Mutating an antibody Fv against a Bacillaceae four-helix bundle protein

The surface this antibody covers is formed by two helical stretches of a four-helix bundle protein from Bacillaceae. Exposed leucines and isoleucines lie among acidic side chains, with lysine, arginine and glutamine nearby. Every structure and outcome here is a computational prediction, with no experimental check behind it.

Target sequence: MQNKRLYLPDYHNLIVYQKAMDLVDLIKLLKVKLPSKEEQRLWKLVTSIPVRIAYGNSQFYENQKDYSLKMALNSARKVNELLLSISNERAIDQRIFQDLTGITIEICKILSRMINRETK

Starting Fv, heavy and light variable domains: VH: EVQLVESGGGLVQPGGSLRLSCATSGFTFSDYSMSWVRQPPGKALEWLGFIRAKSYGDTTEYSASVKGRFSISRDNSQSILYLQMNTLRAEDSATYYCARGRYFFNVLDYWGQGTSVTVSS VL: DIVMTQSPSSLAVSAGEKVTMSCKSSQSLFHSKLEKNLLAWYQQKPGQSPKLLIYWASRRYSGVPDRFTGSGSGTDFTLTINGVQAEDLAVYYCKQYYSLSTFGGGTKLELK

The two are predicted to dock like this:
């Protein structure tokens, strides 16, 4: 059986891509001073999420898409872990923290459904 | 899926009161700000006010046009938004929409179908 | 209060044409920390509830066709429809969300 080319919608219209781009912008509202290396790590993790979603949705085959989406999910989980660590170590506005973790958790849930739906 | 359904509209006399409800589903209601927006027949949209998410203490803000007469509340356990309208006037006749705020900004990403309120003698 | 002024109040175009409409605010909508303008565009087709088209002045909401482009900054904003289609006949509203919220008066789009 020949592999069928996937017709993928424009990734700019995916809800999870939009939420990931919004997270990139909203993370700037985190009002806490971080060491330069920790700040760079947070930024790198956050910005990698929409990049990996876009790359995954450009893939020809479904398993290549799944791999890239799993990498996006891993980055999103690490963002959540880093936000929790920052919250435990520094005074942070709990309202902004809850909003940022909430958006990140929504991204994780959507990515997990996208990956798991294809395998079942 | 996110759903918002307004109810409680109808005909009311000037000086009367009316309470609108907005039943919600498909999202964690308490995490979102919620707005009321109205539209008189053939006229522009008018934002009336919002109630903030539970993490912001369910606090409210109102436009000047309705402040003091209208009250927004929420039942986070039932996922219902309310608009209490008092001292109604003819110019309050409109379709009333509830809408969900996106994140902690007042960007209204989901809207109900609206409920009609007519204030006349 | 931030006053939002839309122009023109209505316009008529032929299908396939480019349409531009204006939204002006009485004060800047630029959020310095986000480096974003806190302006949204909504579409309301006859008999329907409004729908979000664009937020942060230029970011299309999910599912919105790329013929819709938001632009501008500070106090001057533009919605452009490049290649108007019959389903685009609607009233278009801008709304600031910098301080509470205020809708503009709307621009009605009609086909000739």
């Amino acid at each position: 059986m020949q592999n069928k080319r996937l017709y993928l919608p424009d990734y700019h219209n995916l809800i999870v891509y939009q939420k990931a781009m919004d997270l990139v912008d909203l993370i700037k509202l985190l009002k806490v001073k971080l060491p330069s290396k920790e700040e760079q790590r947070l930024w790198k993790l956050v910005t990698s999420i929409p990049v990996r979603i876009a790359y995954g949705n450009s893939q020809f085959y479904e398993n290549q898409k799944d791999y890239s989406l799993k990498m996006a999910l891993n980055s999103a989980r690490k963002v959540n872990e880093l936000l929790l660590s920052i919250s435990n170590e520094r005074a942070i506005d709990q309202r902004i923290f809850q909003d940022l973790t909430g958006i990140t958790i929504e991204i994780c849930k959507i990515l997990s459904r996208m990956i798991n739906r294809e395998t079942k | 899926e996110v759903q918002l359904v307004e109810s409680g509209g109808g005909l009311v006399q000037p000086g009367g009161s009316l309470r609108l409800s907005c039943a919600t589903s498909g999202f964690t209601f308490s995490d979102y700000s919620m707005s009321w927006v109205r539209q008189p027949p053939g006229k522009a949209l008018e934002w009336l006010g919002f109630i903030r998410a539970k993490s912001y203490g369910d606090t409210t803000e109102y436009s000047a046009s309705v402040k003091g007469r209208f009250s927004i509340s929420r039942d986070n356990s039932q996922s219902i938004l309310y608009l209490q309208m008092n001292t109604l006037r003819a110019e309050d006749s409109a379709t009333y929409y509830c809408a969900r705020g996106r994140y902690f900004f007042n960007v209204l990403d989901y809207w109900g179908q609206g409920t009609s309120v007519t204030v006349s003698s | 209060d931030i006053v939002m002024t839309q122009s023109p109040s209505s316009l008529a175009v032929s299908a396939g044409e480019k349409v531009t409409m204006s939204c002006k605010s009485s004060q800047s909508l630029f959020h310095s920390k986000l480096e974003k303008n806190l302006l949204a565009w909504y579409q309301q087709k006859p008999g329907q509830s409004p729908k979000l088209l664009i937020y942060w002045a230029s970011r299309r909401y999910s599912g919105v066709p790329d013929r819709f482009t938001g632009s501008g900054s500070g106090t001057d904003f533009t919605l452009t429809i490049n290649g108007v289609q019959a389903e685009d006949l609607a009233v278009y509203y801008c709304k600031q969300y910098y301080s509470l919220s205020t809708f503009g008066g709307g621009t009605k789009l009609e086909l000739k």

Numbering runs sequentially along each chain and follows no antibody scheme. Each candidate is built on the best design so far, the incumbent, and compared with it. The starting Fv is the first incumbent.

1. Heavy-chain Phe105→Trp enlarges a CDR-H3 ring that rests against target Leu26 and Leu29. The predicted effect is negative, and the incumbent stays. The tryptophan makes no lasting contact with the target. Meanwhile, heavy-chain Arg102 trades its salt bridge to target Asp22 for one to Glu106 and comes close to the like charge of target Lys19. The extra bulk may be rearranging the loop.

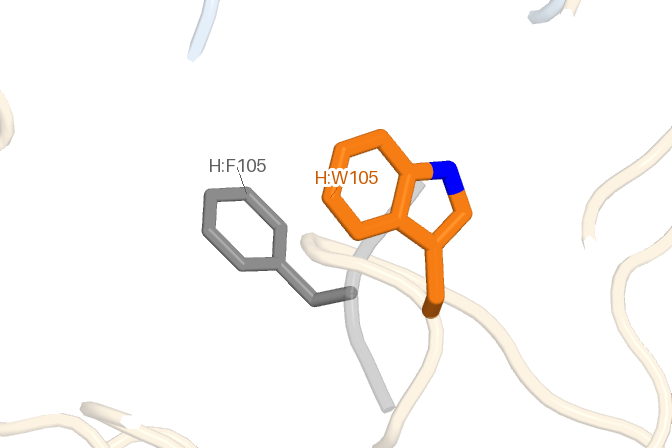
Heavy-chain Phe105→Trp, with the old side chain in gray and the new in orange; target residues, blue in these close-ups, are too distant to be drawn here. Dashes in these pictures mark polar contacts in a single prediction; the description keeps to bonds found in a majority of the models.

2. Heavy-chain Tyr56→Phe removes the hydroxyl from a CDR-H2 residue that lies against target Arg95 and hydrogen-bonds to Asp99. This has a negative predicted effect, so the tyrosine is kept. The candidate has no reliable pose from which to read contacts, but phenylalanine cannot make the side-chain hydrogen bond, which suggests that the link to Asp99 matters.

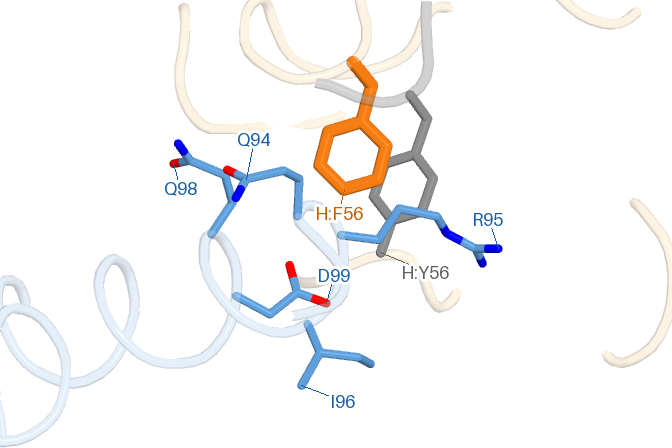
Heavy-chain Tyr56→Phe beside target Arg95, Gln98 and Asp99.

3. Heavy-chain Arg102→Asp reverses the charge of the CDR-H3 residue that forms a salt bridge with target Asp22. The predicted effect is strongly negative, and the mutation is dropped. No trustworthy binding arrangement emerges. A likely cause is the loss of the charge pair, perhaps made worse by placing one carboxylate near another.

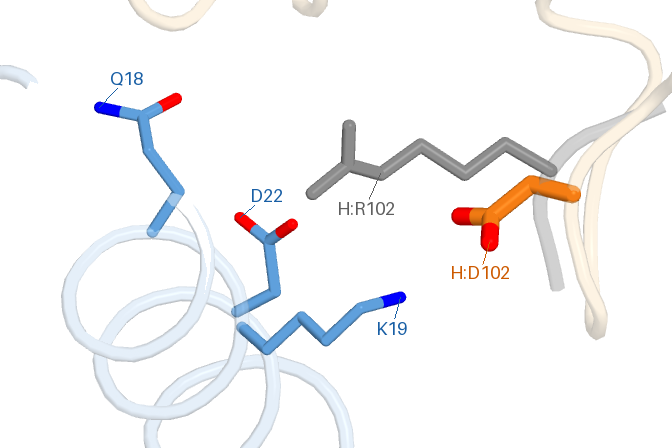
Heavy-chain Arg102→Asp with target Gln18, Lys19 and Asp22.

4. This candidate combines heavy-chain Arg102→His and Phe105→Leu, replacing the partner of target Asp22 and the ring against Leu26 and Leu29. Together they have a large negative predicted effect, and neither is kept. The Fv's placement becomes uncertain. Histidine is shorter than arginine and mostly uncharged, so it is probably a poor substitute, but its share cannot be separated from the leucine's.

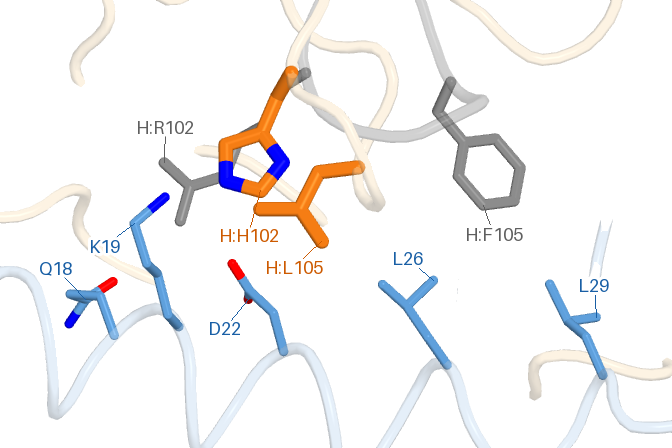
Heavy-chain Arg102→His and Phe105→Leu with target Lys19, Asp22, Leu26 and Leu29.

5. Light-chain Lys33→Arg changes a CDR-L1 residue that leans on target Leu29. It comes with light-chain Arg59→Tyr in CDR-L2, where the arginine touches target Met21, hydrogen-bonds to its backbone and forms salt bridges with Asp22 and Asp25. The predicted effect is sharply negative, leaving the incumbent in place. There is no dependable pose. Removing a positive charge from beside the aspartates is the more obvious suspect, though neither mutation is tested alone.

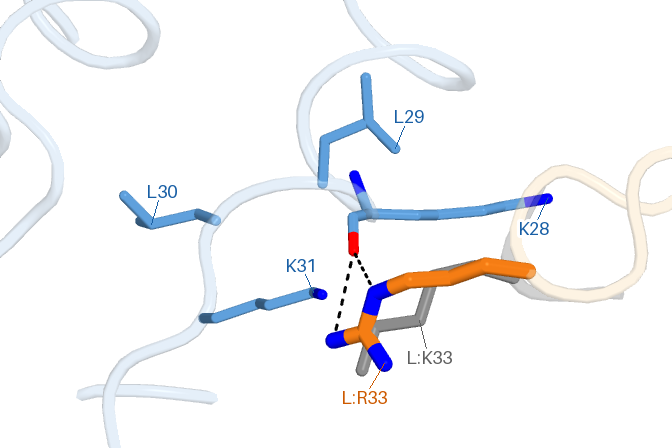
Light-chain Lys33→Arg near target Lys28, Leu29 and Lys31.

6. Heavy-chain Arg102→Gly removes the side chain paired with target Asp22, while light-chain Leu34→Thr shortens a CDR-L1 residue nestled against target Leu26 and Leu29. For this pair the predicted effect is strongly negative, and both are discarded. The model cannot place the Fv with confidence. Giving up the salt bridge, reducing the hydrophobic cover or loosening CDR-H3 with a glycine could each contribute.

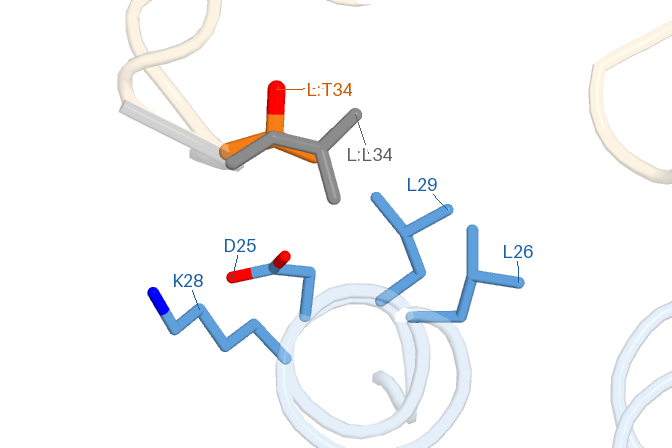
Light-chain Leu34→Thr with target Asp25, Leu26 and Leu29.

7. Heavy-chain Phe105→Asp puts a small acidic residue in place of the ring against target Leu26 and Leu29. The predicted effect is positive, and this candidate becomes the incumbent. The aspartate has no persistent target contact, but other residues adjust. Heavy-chain Phe104 gains contact with target Ile103, and light-chain Glu35 forms a salt bridge with target Lys28. Heavy-chain Tyr103 leaves target Asp22 and Leu26 and meets target Gly102. Tryptophan also loses the leucine contacts, with the opposite outcome, so the benefit may come from how a smaller side chain lets the loop settle.

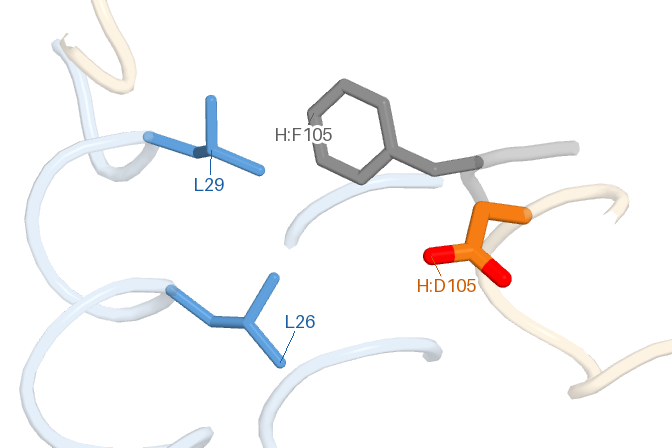
Heavy-chain Phe105→Asp with target Leu26 and Leu29.

8. Next come heavy-chain Arg102→Gln and Tyr103→Phe. In the incumbent, the arginine pairs with target Asp22 and the tyrosine lies across target Asp99, Gly102 and Ile103. The predicted effect is heavily negative, so neither is carried forward. No convincing pose is found. Glutamine can donate hydrogen bonds but has no charge, which fits the earlier losses at this position, although the missing tyrosine hydroxyl may also play a part.

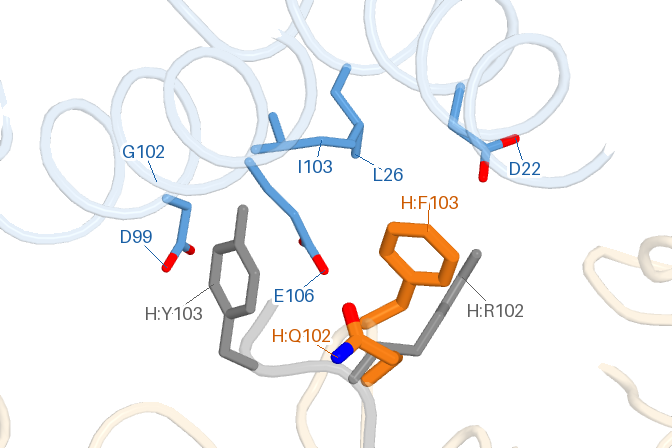
Heavy-chain Arg102→Gln and Tyr103→Phe with target Asp22, Asp99, Gly102 and Ile103.

9. Heavy-chain Tyr110→Phe alters a CDR-H3 residue with no regular target contact, and light-chain Tyr61→Phe alters a CDR-L2 residue resting on target Ile15. The predicted effect is neutral, and the incumbent holds. Heavy-chain Phe110 remains off the target, while light-chain Phe61 only grazes target Gln18. Neither hydroxyl appears to do much at the interface.

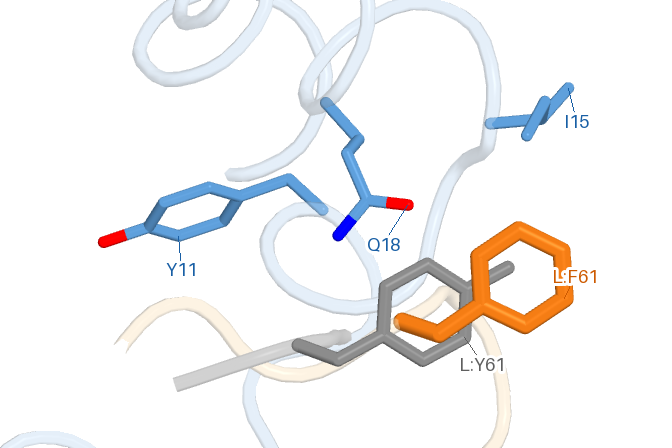
Light-chain Tyr61→Phe near target Tyr11, Ile15 and Gln18.

10. Heavy-chain Tyr103→Glu replaces the ring lying on target Asp99, Gly102 and Ile103, and heavy-chain Tyr110→Arg adds a charge at a position that stays clear of the target. Here the predicted effect is negative, and both tyrosines stay. The glutamate only brushes the residues that the ring covered, and the arginine finds no stable partner on the target. Lost packing and an acid near target Asp99 are plausible causes, but an indirect cost from the arginine cannot be excluded.

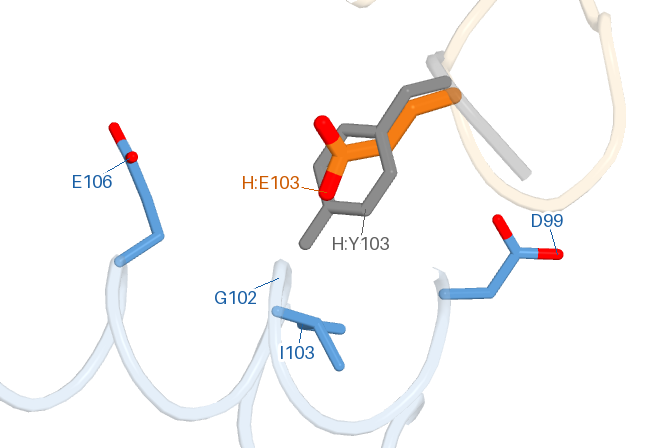
Heavy-chain Tyr103→Glu with target Asp99, Gly102, Ile103 and Glu106.

11. Heavy-chain Ser55→Arg lengthens a CDR-H2 residue that hardly reaches target Arg95 and Gln98. Alongside it, light-chain His31→Tyr changes a CDR-L1 residue that skims target Leu29. The pair has a positive predicted effect, and both mutations enter the new incumbent. The arginine lies along target Gln98 and forms a salt bridge with Asp99, while the new tyrosine still only skims Leu29. Heavy-chain Tyr56 now also presses against target Asp99, and light-chain Lys33 approaches the like charge of target Lys31. The new salt bridge is an appealing explanation, but the arginine is not tested alone.

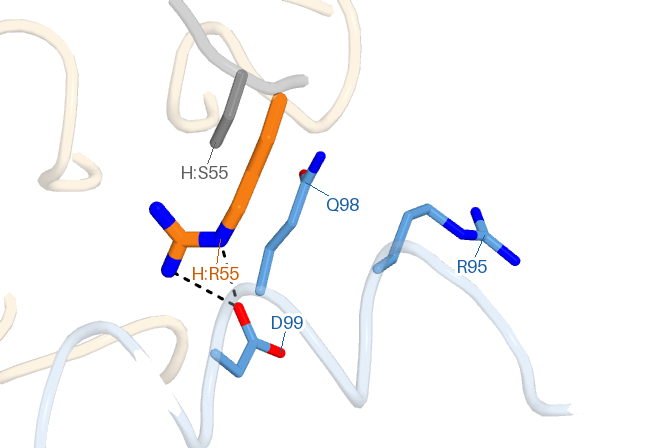
Heavy-chain Ser55→Arg with target Arg95, Gln98 and Asp99.

12. Heavy-chain Thr28→Asp changes a CDR-H1 residue with no consistent target contact, and light-chain Leu34→Ile reshapes the side chain against target Leu26 and Leu29. The predicted effect is strongly negative, and the incumbent is retained. The Fv shifts, with the isoleucine now on target Leu26 and Ile96. The new aspartate pairs with target Arg113, and heavy-chain Asp31 with target Lys109. However, heavy-chain Arg55 loses target Gln98 and Asp99, and heavy-chain Tyr56 moves from target Arg95 to Gln98. The new salt bridges apparently fail to repay what the shift costs.

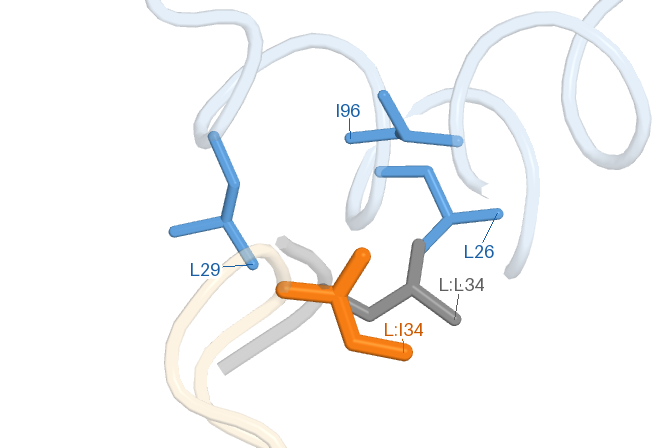
Light-chain Leu34→Ile with target Leu26, Leu29 and Ile96.

13. Light-chain Lys33→Glu reverses the charge of a residue that now sits against target Lys31, positive beside positive. Its predicted effect is negative, so the lysine stays. The glutamate keeps the contact and forms a salt bridge with Lys31, while heavy-chain Tyr56 stops packing against target Asp99. The contacts do not clearly explain this result, although an exposed charge pair at the rim may simply be worth little.

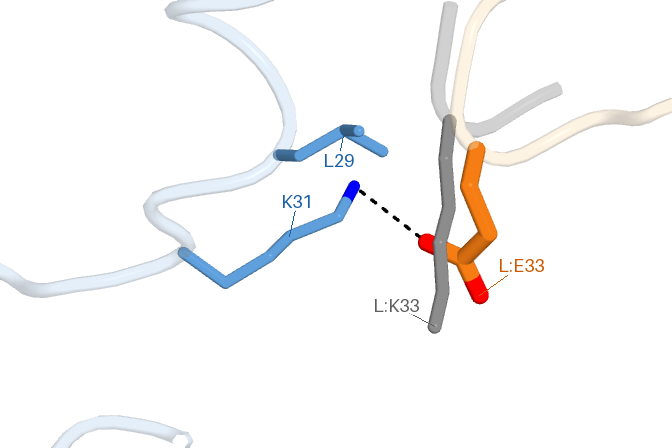
Light-chain Lys33→Glu with target Leu29 and Lys31.

14. Heavy-chain Arg102→Met puts a long, uncharged side chain in place of the partner of target Asp22. The predicted effect is large and negative, and the arginine remains. The methionine makes only glancing contact with target Lys19, and the Fv shifts much as in candidate 12. Heavy-chain Asp31 gains target Lys109, while heavy-chain Arg55 loses target Gln98 and Asp99. Length alone seems insufficient here, and the arginine's charged tip probably helps hold the whole pose.

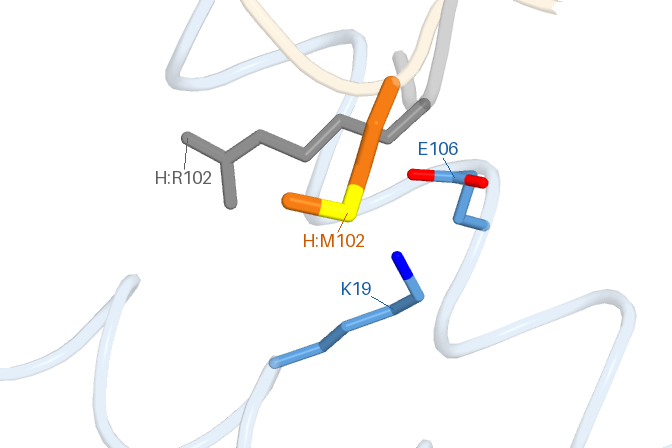
Heavy-chain Arg102→Met with target Lys19 and Glu106.

15. Light-chain Leu34→Ile now appears alone, again changing the residue against target Leu26 and Leu29. Once more the predicted effect is strongly negative, and the leucine is kept. The isoleucine still touches both target leucines, although heavy-chain Tyr56 loses its packing on target Asp99 and light-chain Lys33 moves away from the charge of target Lys31. These changes hardly account for so large a drop. Branching next to the backbone, which threonine shares, may suit this loop poorly. This mutation could also explain much of the loss in candidate 12.

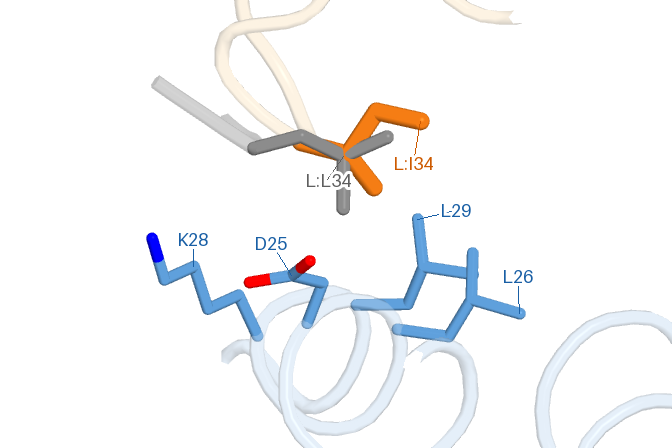
Light-chain Leu34→Ile with target Asp25, Leu26, Lys28 and Leu29.

16. Heavy-chain Arg102→Tyr and light-chain Arg59→His replace two arginines that pair with target Asp22. The light-chain one also reaches target Asp25 and the Met21 backbone. The combined predicted effect is severely negative, and the incumbent stands. No credible pose results, probably because these largely neutral rings cannot balance the acidic patch. The individual costs are unknown.

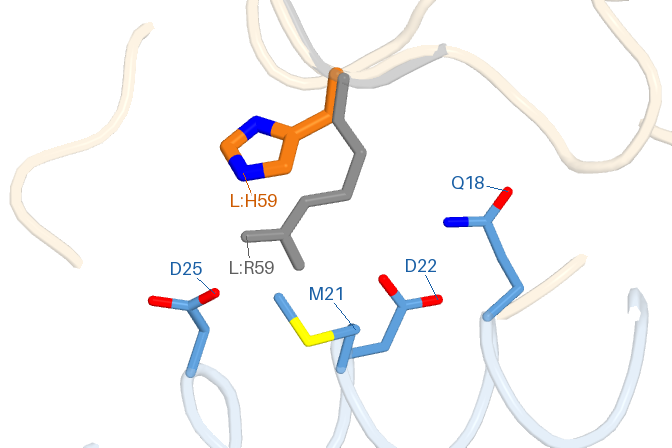
Light-chain Arg59→His with target Gln18, Met21, Asp22 and Asp25.

The best design overall is candidate 11, carrying heavy-chain Ser55→Arg and Phe105→Asp plus light-chain His31→Tyr. It is predicted to be far better than the starting Fv, though confidence in its modelled interface is only moderate.

Final sequence: VH: EVQLVESGGGLVQPGGSLRLSCATSGFTFSDYSMSWVRQPPGKALEWLGFIRAKRYGDTTEYSASVKGRFSISRDNSQSILYLQMNTLRAEDSATYYCARGRYFDNVLDYWGQGTSVTVSS VL: DIVMTQSPSSLAVSAGEKVTMSCKSSQSLFYSKLEKNLLAWYQQKPGQSPKLLIYWASRRYSGVPDRFTGSGSGTDFTLTINGVQAEDLAVYYCKQYYSLSTFGGGTKLELK

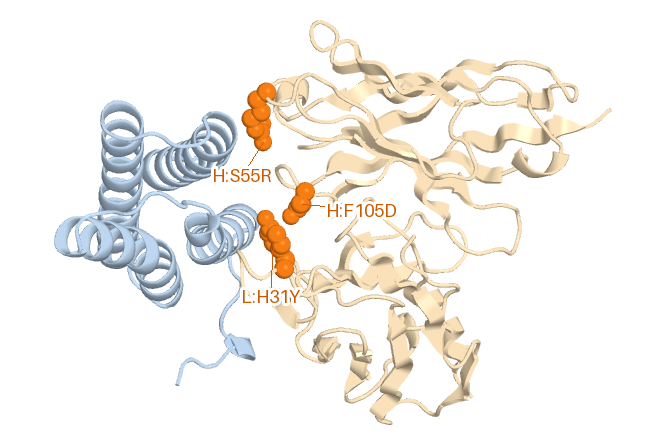
The final complex, with the target in pale blue, the binder in pale orange and the side chains that differ from the start as orange spheres.

Against this target, the predictions favor positive charges and hydrogen-bond donors at the aspartates. The clearest case is heavy-chain Arg102 at target Asp22, since every candidate that replaces it fares far worse. Light-chain Arg59, Lys36 and Tyr55 serve the same Asp22 and Asp25 patch, though none is tested alone. At target Asp99, the favored arrangement is the hydroxyl of heavy-chain Tyr56 with Arg55 beside it.

Target Leu26, Leu29 and Ile103 call for well-fitted hydrophobic and aromatic side chains. Light-chain Leu34 and Trp56 and heavy-chain Tyr103 and Phe104 supply them, and in the final model that tyrosine again hydrogen-bonds to target Asp22. At heavy-chain position 105, the predictions prefer a small aspartate to a large ring. They argue against removing the arginines at the acidic patch, putting a β-branched residue at light-chain position 34, or assuming that an extra salt bridge at the rim will improve the design.